Biochemist: The target is a C2 domain-containing protein from Sauria: MIPNHGKLNLALKFIPAGSEEPGLPPTGELHMWVKNAENLVPRWGTTVDAFVQCYILPDDIKLSRQKTRIVKKNLNPTFNHTMVYDGFELKDLAEACAEFTVWHRETFSKHQLGGIRLSLGTGNSYGLQVPWMDSTEEERHTWEMVFKHPQQWVEATLPLRTNLTLRTSS

The starting binder is a nanobody, numbered sequentially along its chain: QVQLVESGGGLVQAGGSLRLSCAASGFNFSTRRMAWYRQAPGKEREWVAAIAPLFGWIKYADSVKGRFTISRDNAKNTVYLQMNSLKPEDTAVYYCYVKVGGIYWGQGTQVTVSA

The predicted pose of the binder on its target:
Amino acid sequence: MIPNHGKLNLALKFIPAGSEEPGLPPTGELHMWVKNAENLVPRWGTTVDAFVQCYILPDDIKLSRQKTRIVKKNLNPTFNHTMVYDGFELKDLAEACAEFTVWHRETFSKHQLGGIRLSLGTGNSYGLQVPWMDSTEEERHTWEMVFKHPQQWVEATLPLRTNLTLRTSS
Amino acid sequence: QVQLVESGGGLVQAGGSLRLSCAASGFNFSTRRMAWYRQAPGKEREWVAAIAPLFGWIKYADSVKGRFTISRDNAKNTVYLQMNSLKPEDTAVYYCYVKVGGIYWGQGTQVTVSA
């Protein structure tokens, strides 16, 4: 039995740096296509006003946040939103984590419905032990495929979970 | 539409300092790498410094390392270049750069360093 907190449907693509401008050190781009969520579980009532938020960890001061629009009154919302992060080298993908969280928005508050963490799940980032490198096997597999297939969309439908380990010292 | 507007250039004696600013709009500034380039008369445009929003990624050209400091303020959508210990060979038009689908440049700001 899989715990039922709904699912998030994504595709990811890593585009390695080109050699377009003289002298600029090369970096790549991480493209993350947030397609839709399925079977979201409301905390209250019978429906949700959902949005998806992403952070790229490590991010101690929360500078990397991107969000989708809010889709009102829908347990199976379609977002069709691509988030782009640049400034990556290929080696950074082994050290970073893409954390997606799904939220219900109310007039004066928001409530997390679940999330995922895409990473290699090593427990380490840039030489430090970190609690947020807690990816499940399915989450790790998705991230590994992004490394193995640069310039290709890697699709995944991942179960949302409520047991993301808290980030330390924030 | 993407816009980059540089400011802070001027005339300064060798050994002096200037601080350049680049105000950005029309894209998600907080997630994009920004760079400074410069072009001296009769020369090709050359890269000076770059800053990415993640992982503390900052890089400098060898000719300015130790003298120039790039920084960003995501609340103001602005990237800065603090230029210290200026030399006559730093004289150039300084340009702000971003790649957001396409490549965009600012209008440039003139920096002139007199002996």
């Amino acid at each position: 039995m899989i715990p039922n907190h709904g699912k998030l449907n994504l595709a990811l693509k890593f585009i390695p740096a080109g050699s377009e401008e003289p002298g600029l050190p090369p970096t790549g781009e991480l493209h993350m296509w947030v397609k839709n969520a399925e079977n979201l579980v409301p905390r209250w009532g019978t429906t949700v006003d959902a949005f998806v938020q992403c952070y790229i960890l490590p991010d101690d001061i929360k500078l990397s946040r991107q969000k989708t629009r809010i889709v009102k009154k829908n347990l199976n919302p379609t977002f069709n939103h691509t988030m782009v992060y640049d400034g990556f080298e290929l080696k950074d993908l082994a050290e970073a984590c893409a954390e997606f969280t799904v939220w219900h928005r109310e007039t004066f508050s928001k409530h997390q419905l679940g999330g995922i963490r895409l990473s290699l799940g090593t427990g380490n980032s840039y030489g430090l032990q970190v609690p947020w490198m807690d990816s499940t096997e399915e989450e790790r597999h998705t991230w590994e495929m992004v490394f193995k297939h640069p310039q290709q969309w890697v699709e995944a439908t991942l179960p949302l979970r409520t047991n993301l380990t808290l980030r330390t010292s924030s | 539409q993407v816009q980059l507007v540089e400011s802070g250039g001027g005339l300064v004696q060798a050994g002096g300092s200037l601080r350049l600013s680049c105000a950005a709009s029309g894209f998600n500034f907080s997630t994009r790498r920004m760079a400074w380039y410069r072009q001296a008369p009769g020369k090709e445009r050359e890269w000076v410094a770059a800053i990415a929003p993640l992982f503390g990624w900052i890089k400098y050209a060898d000719s300015v390392k130790g003298r120039f400091t790039i920084s960003r303020d995501n609340a103001k959508n602005t990237v800065y270049l603090q230029m210290n210990s200026l030399k006559p060979e730093d004289t150039a038009v300084y340009y702000c750069y971003v790649k957001v689908g396409g490549i965009y440049w600012g209008q440039g700001t003139q920096v002139t360093v007199s002996a």

Where does it sit?

Structural biologist: Against a glutamate- and proline-rich target loop, Ser19 to Thr27, the strand from Val84 to Phe88, and a neighbouring hydrophobic patch around Ile56. All structures and binding effects here come from computation, not measurement.

Biochemist: Is the nanobody mutant with R32K, Y97L and K99R worth pursuing?

Structural biologist: No, it is predicted to bind far worse. Originally, Arg32 in CDR1 forms a salt bridge with target Glu29, Tyr97 in CDR3 rests against target Glu21 and Leu24, and Lys99 has no stable partner. The mutant has no reliable pose, and no single replacement can be blamed.

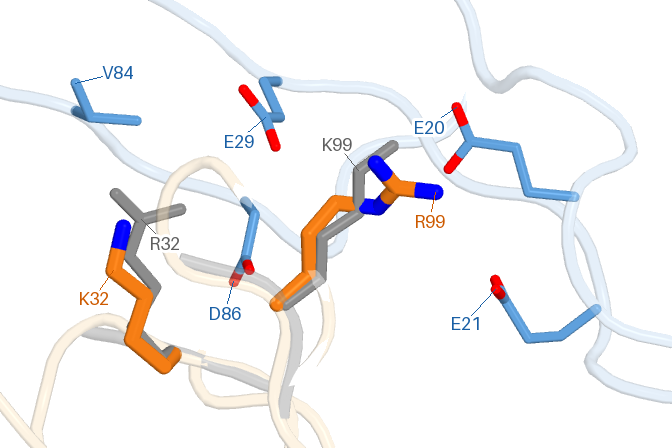
K99R and R32K overlaid on the earlier pose near target Glu20, Glu21 and Glu29, with old side chains gray, new ones orange and target residues blue. The close-ups each come from a single predicted structure, whose polar contacts are dashed; only those that persist from model to model count as bonds in the text.

Biochemist: How does F55V change affinity?

Structural biologist: The prediction lowers it. Phe55 in CDR2 lies among target Ile56, Pro58, Phe88, Asp92, Ala96 and Tyr126. Valine is probably too small to span that largely hydrophobic patch, and the placement becomes uncertain.

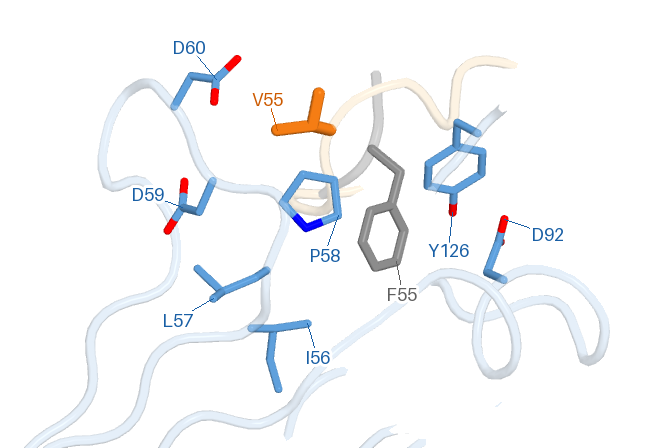
F55V near target Ile56, Pro58, Asp92 and Tyr126.

Biochemist: Would N28T with L54I be worth keeping?

Structural biologist: Not especially; predicted binding barely changes. Position 28 in CDR1 gives up a marginal touch on target Gln66. In CDR2, Leu54 meets target Ile56, Ser64, Tyr85 and Phe88, while isoleucine meets Gly87 and Phe88. The starting design remains the current lead.

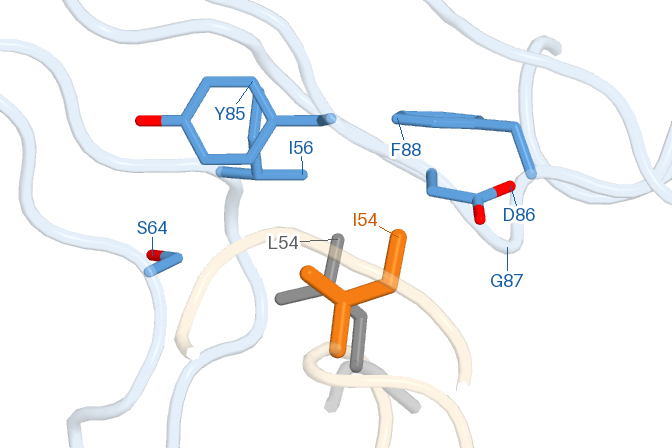
L54I near target Ile56, Tyr85, Gly87 and Phe88.

Biochemist: Judge T31I: does binding drop?

Structural biologist: Yes, in the model it drops. Thr31 in CDR1 nestles against target Gln66 and Tyr85. Isoleucine is larger and lacks the hydroxyl, which may not suit that spot; no dependable pose emerges.

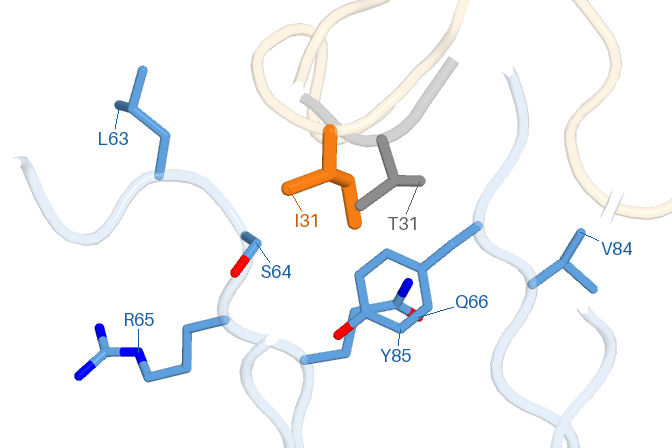
T31I near target Gln66, Val84 and Tyr85.

Biochemist: Is R33D with W57F worth pursuing?

Structural biologist: No, computed binding is much weaker. Arg33 in CDR1 hydrogen-bonds to target Thr27 and the Pro25 backbone, and its own backbone bonds to Asp86. Trp57 in CDR2 covers target Pro25 and Thr27 and hydrogen-bonds to Glu89. The mutant's position is unresolved, but aspartate brings negative charge to an acidic surface and phenylalanine lacks the indole donor. Either could hurt.

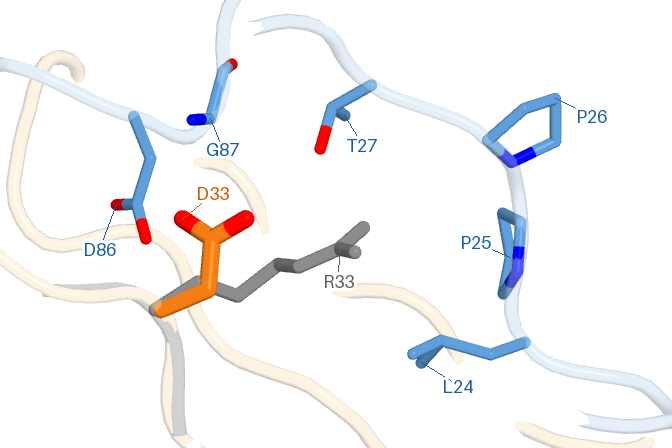
R33D overlaid on the earlier pose near target Pro25, Thr27 and Asp86.

Biochemist: What do R32M, R33V and Y97M together do to affinity?

Structural biologist: They are expected to lower it, and no clear pose remains. These hydrophobic side chains cannot reproduce Arg32's salt bridge or Arg33's side-chain hydrogen bonds, and Tyr97's ring goes too. Their shares can't be separated.

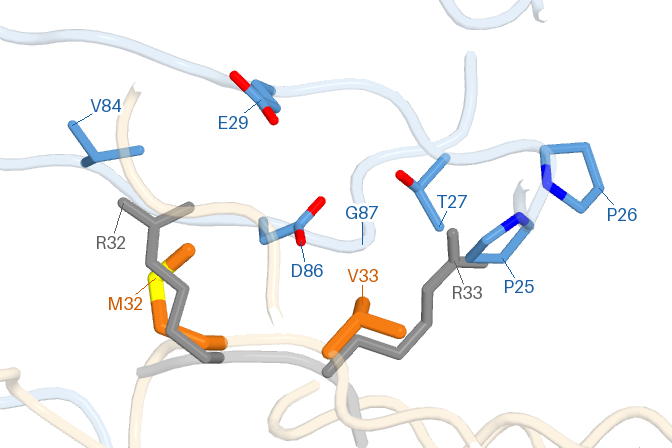
R33V and R32M near target Thr27, Glu29, Val84 and Asp86.

Biochemist: If K59H were adopted, would it be worth keeping?

Structural biologist: No, modelled binding declines. Lys59 in CDR2 leans on target Pro25, and the histidine mutant has no settled placement. Lost reach or charge might matter, but that modest contact doesn't fully explain it.

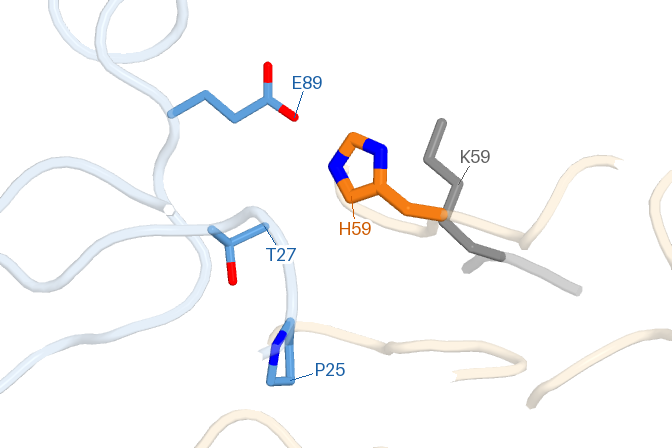
K59H near target Pro25, Thr27 and Glu89.

Biochemist: Does binding drop with A35K, K99L and I103K?

Structural biologist: Yes, it is predicted to drop sharply. Ala35 in CDR1 grazes target Leu24, while in CDR3 Lys99 has no regular partner and Ile103 touches target Glu21. The mutant can't be placed reliably. Crowding at 35 is conceivable, but nothing isolates it.

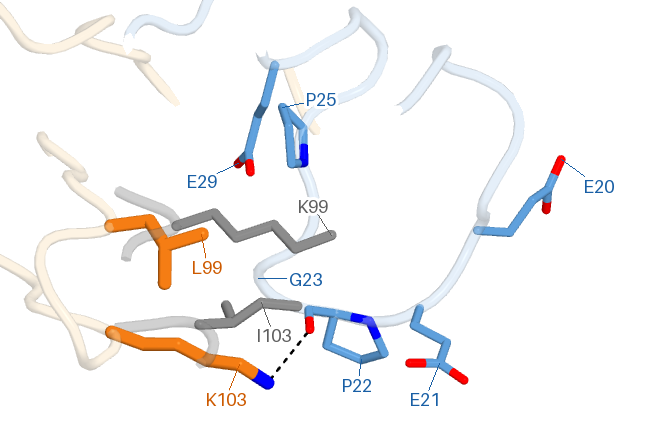
K99L and I103K near target Glu20, Glu21 and Glu29.

Biochemist: Is R33H worth pursuing?

Structural biologist: No, predicted binding is far worse, with no trustworthy pose. Histidine is shorter than arginine and mostly neutral, so reaching target Pro25 and Thr27 may call for a long, positive side chain.

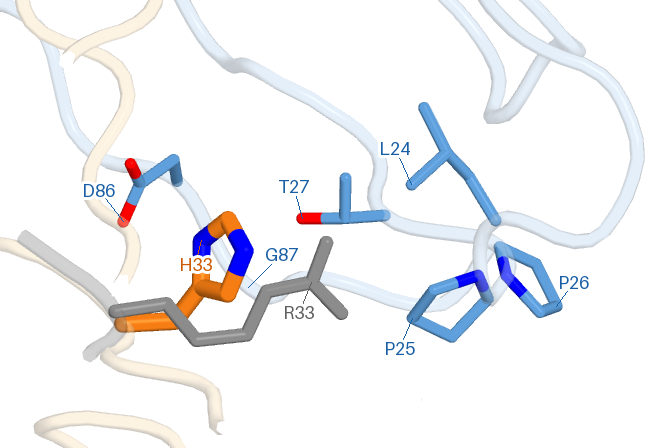
R33H near target Leu24, Pro25, Thr27 and Asp86.

Biochemist: How do A52G, W57D and K99H change affinity?

Structural biologist: They lower computed affinity greatly, leaving the pose undefined. Ala52 in CDR2 only brushes target Gly87, and Lys99 has no lasting contact. Swapping Trp57's ring for an acid near target Glu89 is a plausible cause, though untested alone.

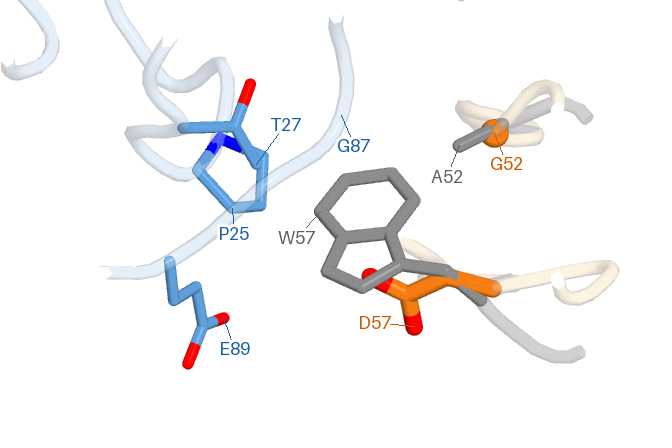
W57D and A52G overlaid on the earlier pose near target Pro25, Thr27, Gly87 and Glu89.

Biochemist: Would Y97Q be worth keeping?

Structural biologist: No, expected binding declines steeply. Tyr97 offers a broad ring to target Glu21 and Leu24. Flexible, polar glutamine probably can't supply that surface, and the model finds no convincing arrangement.

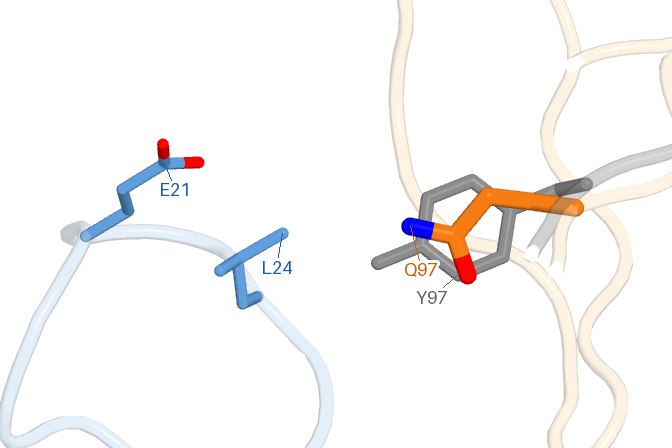
Y97Q near target Glu21 and Leu24.

Biochemist: Judge R33K: does binding drop?

Structural biologist: No, predicted binding climbs. Lysine keeps arginine's hydrogen bonds to target Pro25 and Thr27 and the backbone bond to Asp86, and adds a salt bridge to Glu20. Framework Tyr37 also gains a hydrogen bond to the target's Pro22 backbone. The extra charge pairing likely helps, and this becomes the current lead.

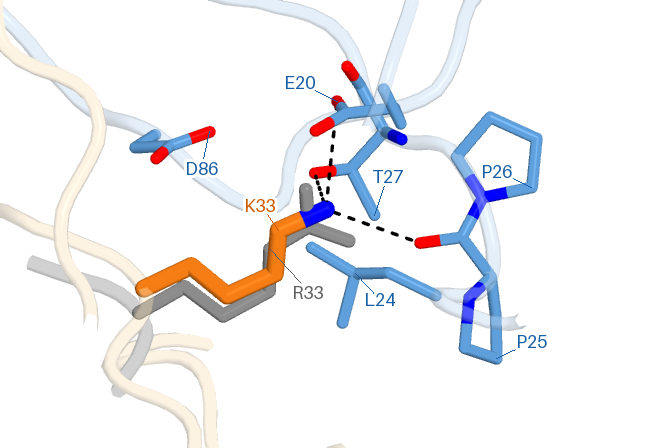
R33K near target Glu20, Pro25, Thr27 and Asp86.

Biochemist: Is adding T31S and P53L worth pursuing?

Structural biologist: Yes, that mutant is predicted to bind better. Ser31 sheds threonine's contacts with target Gln66 and Tyr85 but keeps a backbone hydrogen bond to Asp86. In CDR2, Pro53 hardly reaches target Asp86, whereas leucine settles against Leu63 and Ser64. That added surface may help, though neither replacement is tested alone. Both join the current lead.

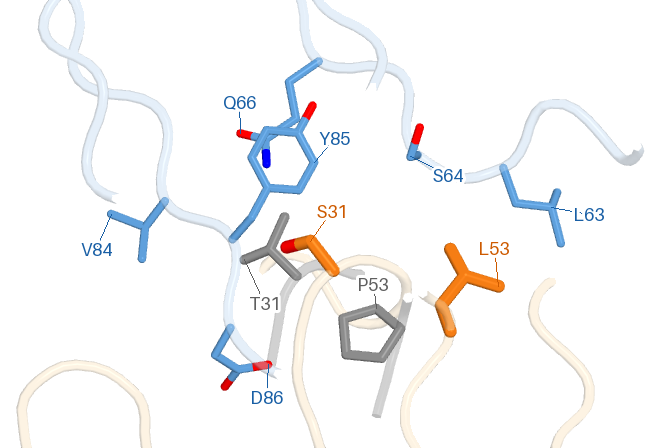
T31S and P53L near target Leu63, Ser64, Gln66 and Asp86.

Biochemist: How do R32N and G56Q change affinity?

Structural biologist: The model says they lower it. In the current lead, Arg32 lies against target Val84. Asparagine loses that contact, and neighbouring Lys33 loses its backbone bond to target Asp86. Position 56 in CDR2 engages nothing consistently, before or after.

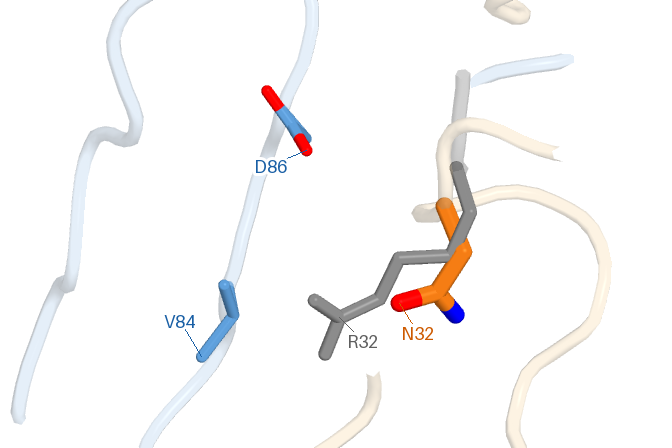
R32N near target Val84 and Asp86.

Biochemist: Would A52G alone be worth keeping?

Structural biologist: No, computed binding declines. The faint contact with target Gly87 disappears and Arg32 leaves target Val84, although Lys99 gains a hydrogen bond to the target's Ser19 backbone. Glycine may loosen CDR2 and shift the fit.

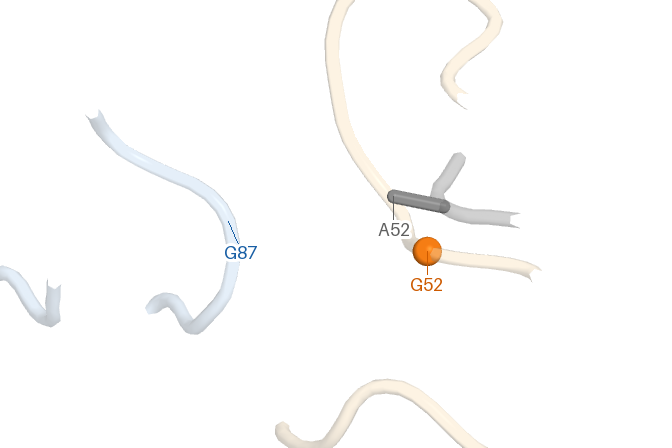
A52G near target Gly87.

Biochemist: And R32N by itself: does binding drop?

Structural biologist: Yes, modelled binding drops. The contact with target Val84 and Lys33's backbone bond to target Asp86 vanish again, so G56Q isn't needed for those losses. Arginine's long side chain may steady CDR1 against the strand.

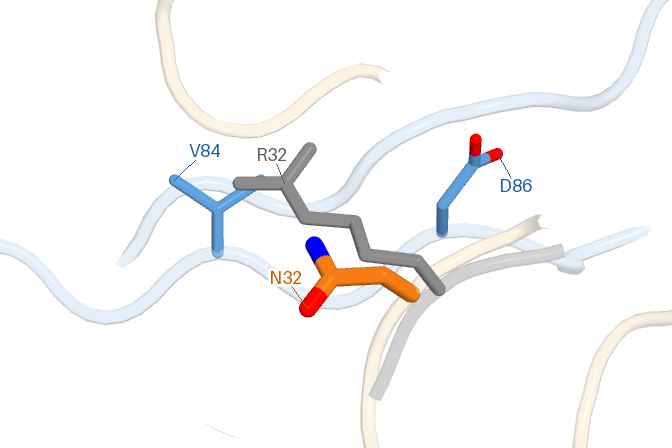
R32N near target Val84 and Asp86.

Biochemist: Is N28T with L54I and I103K worth pursuing?

Structural biologist: Yes, it is expected to bind better, and it becomes the current lead. Thr28 makes no regular contact. Ile54 retains leucine's target partners Ile56, Tyr85 and Phe88 and adds Asp86 and Gly87. Lys103 turns a simple contact with target Glu21 into a salt bridge. Elsewhere, Ser31 reaches target Val84 and Lys99 bonds to the Ser19 backbone, while Phe55 loses target Tyr126.

N28T with L54I was about neutral earlier, which points toward the salt bridge. But the background has changed, and I103K also appeared in a poorly performing combination, so the credit is uncertain.

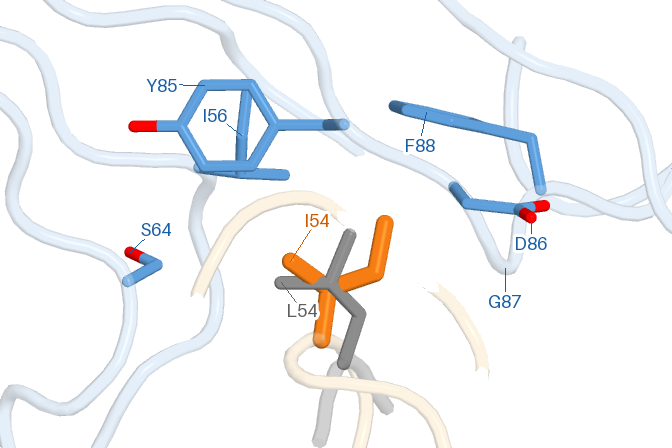
L54I near target Ile56, Tyr85, Asp86, Gly87 and Phe88.

Biochemist: How do I54F, F55L and Y97N change affinity?

Structural biologist: They lower predicted affinity markedly. Phe54 picks up target Ser64 but loses Tyr85 through Gly87, Leu55 no longer reaches target Ile56 or Ala96, and Asn97 lets go of target Glu21 and Leu24. Lys99 also displaces Arg32 as the partner of target Glu29. The damage can't be apportioned, but it agrees with the earlier results of removing the rings at 55 and 97.

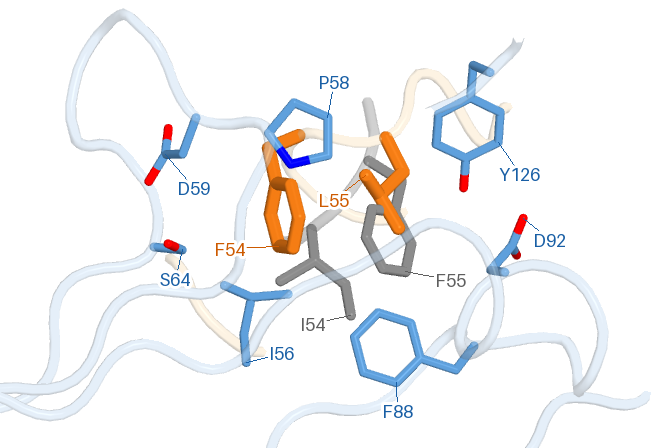
F55L and I54F near target Ile56, Pro58, Phe88 and Asp92.

Biochemist: Which design comes out best overall?

Structural biologist: The one carrying N28T, T31S, R33K, P53L, L54I and I103K. It is predicted to bind far better than the start, with moderate confidence in the interface: QVQLVESGGGLVQAGGSLRLSCAASGFTFSSRKMAWYRQAPGKEREWVAAIALIFGWIKYADSVKGRFTISRDNAKNTVYLQMNSLKPEDTAVYYCYVKVGGKYWGQGTQVTVSA

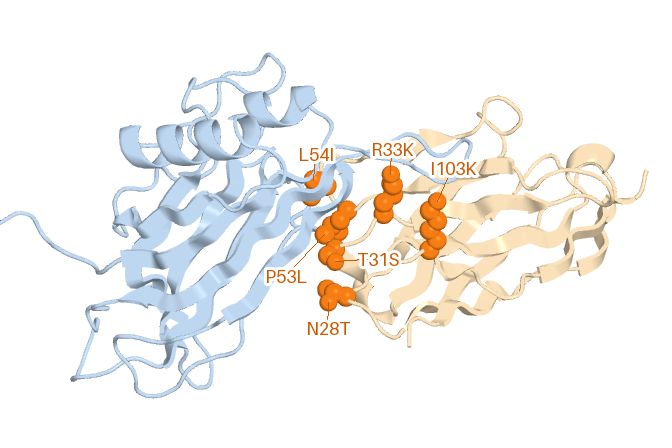
The whole final complex, with the target pale blue, the binder pale orange and side chains that differ from the start as orange spheres.

Biochemist: So what does this target want from a binder?

Structural biologist: The predictions favor long, positive side chains facing its glutamates: Lys33 for target Glu20, Arg32 for Glu29 and Val84, and probably Lys103 for Glu21. They favor aromatic rings too, with Phe55 in the hydrophobic patch and Tyr97 against target Glu21 and Leu24. Trp47, Trp57 and Lys59 cover the target around Pro25. The best design also has a small residue at 31 and aliphatic ones at 53 and 54, though those replacements arrived in combinations.

The predictions argue against shrinking 55 or 97, putting short or uncharged side chains at 32 or 33, and using isoleucine at 31, glycine at 52 or histidine at 59. Adding acids near this acidic surface also looks unfavorable, on evidence from combined replacements only.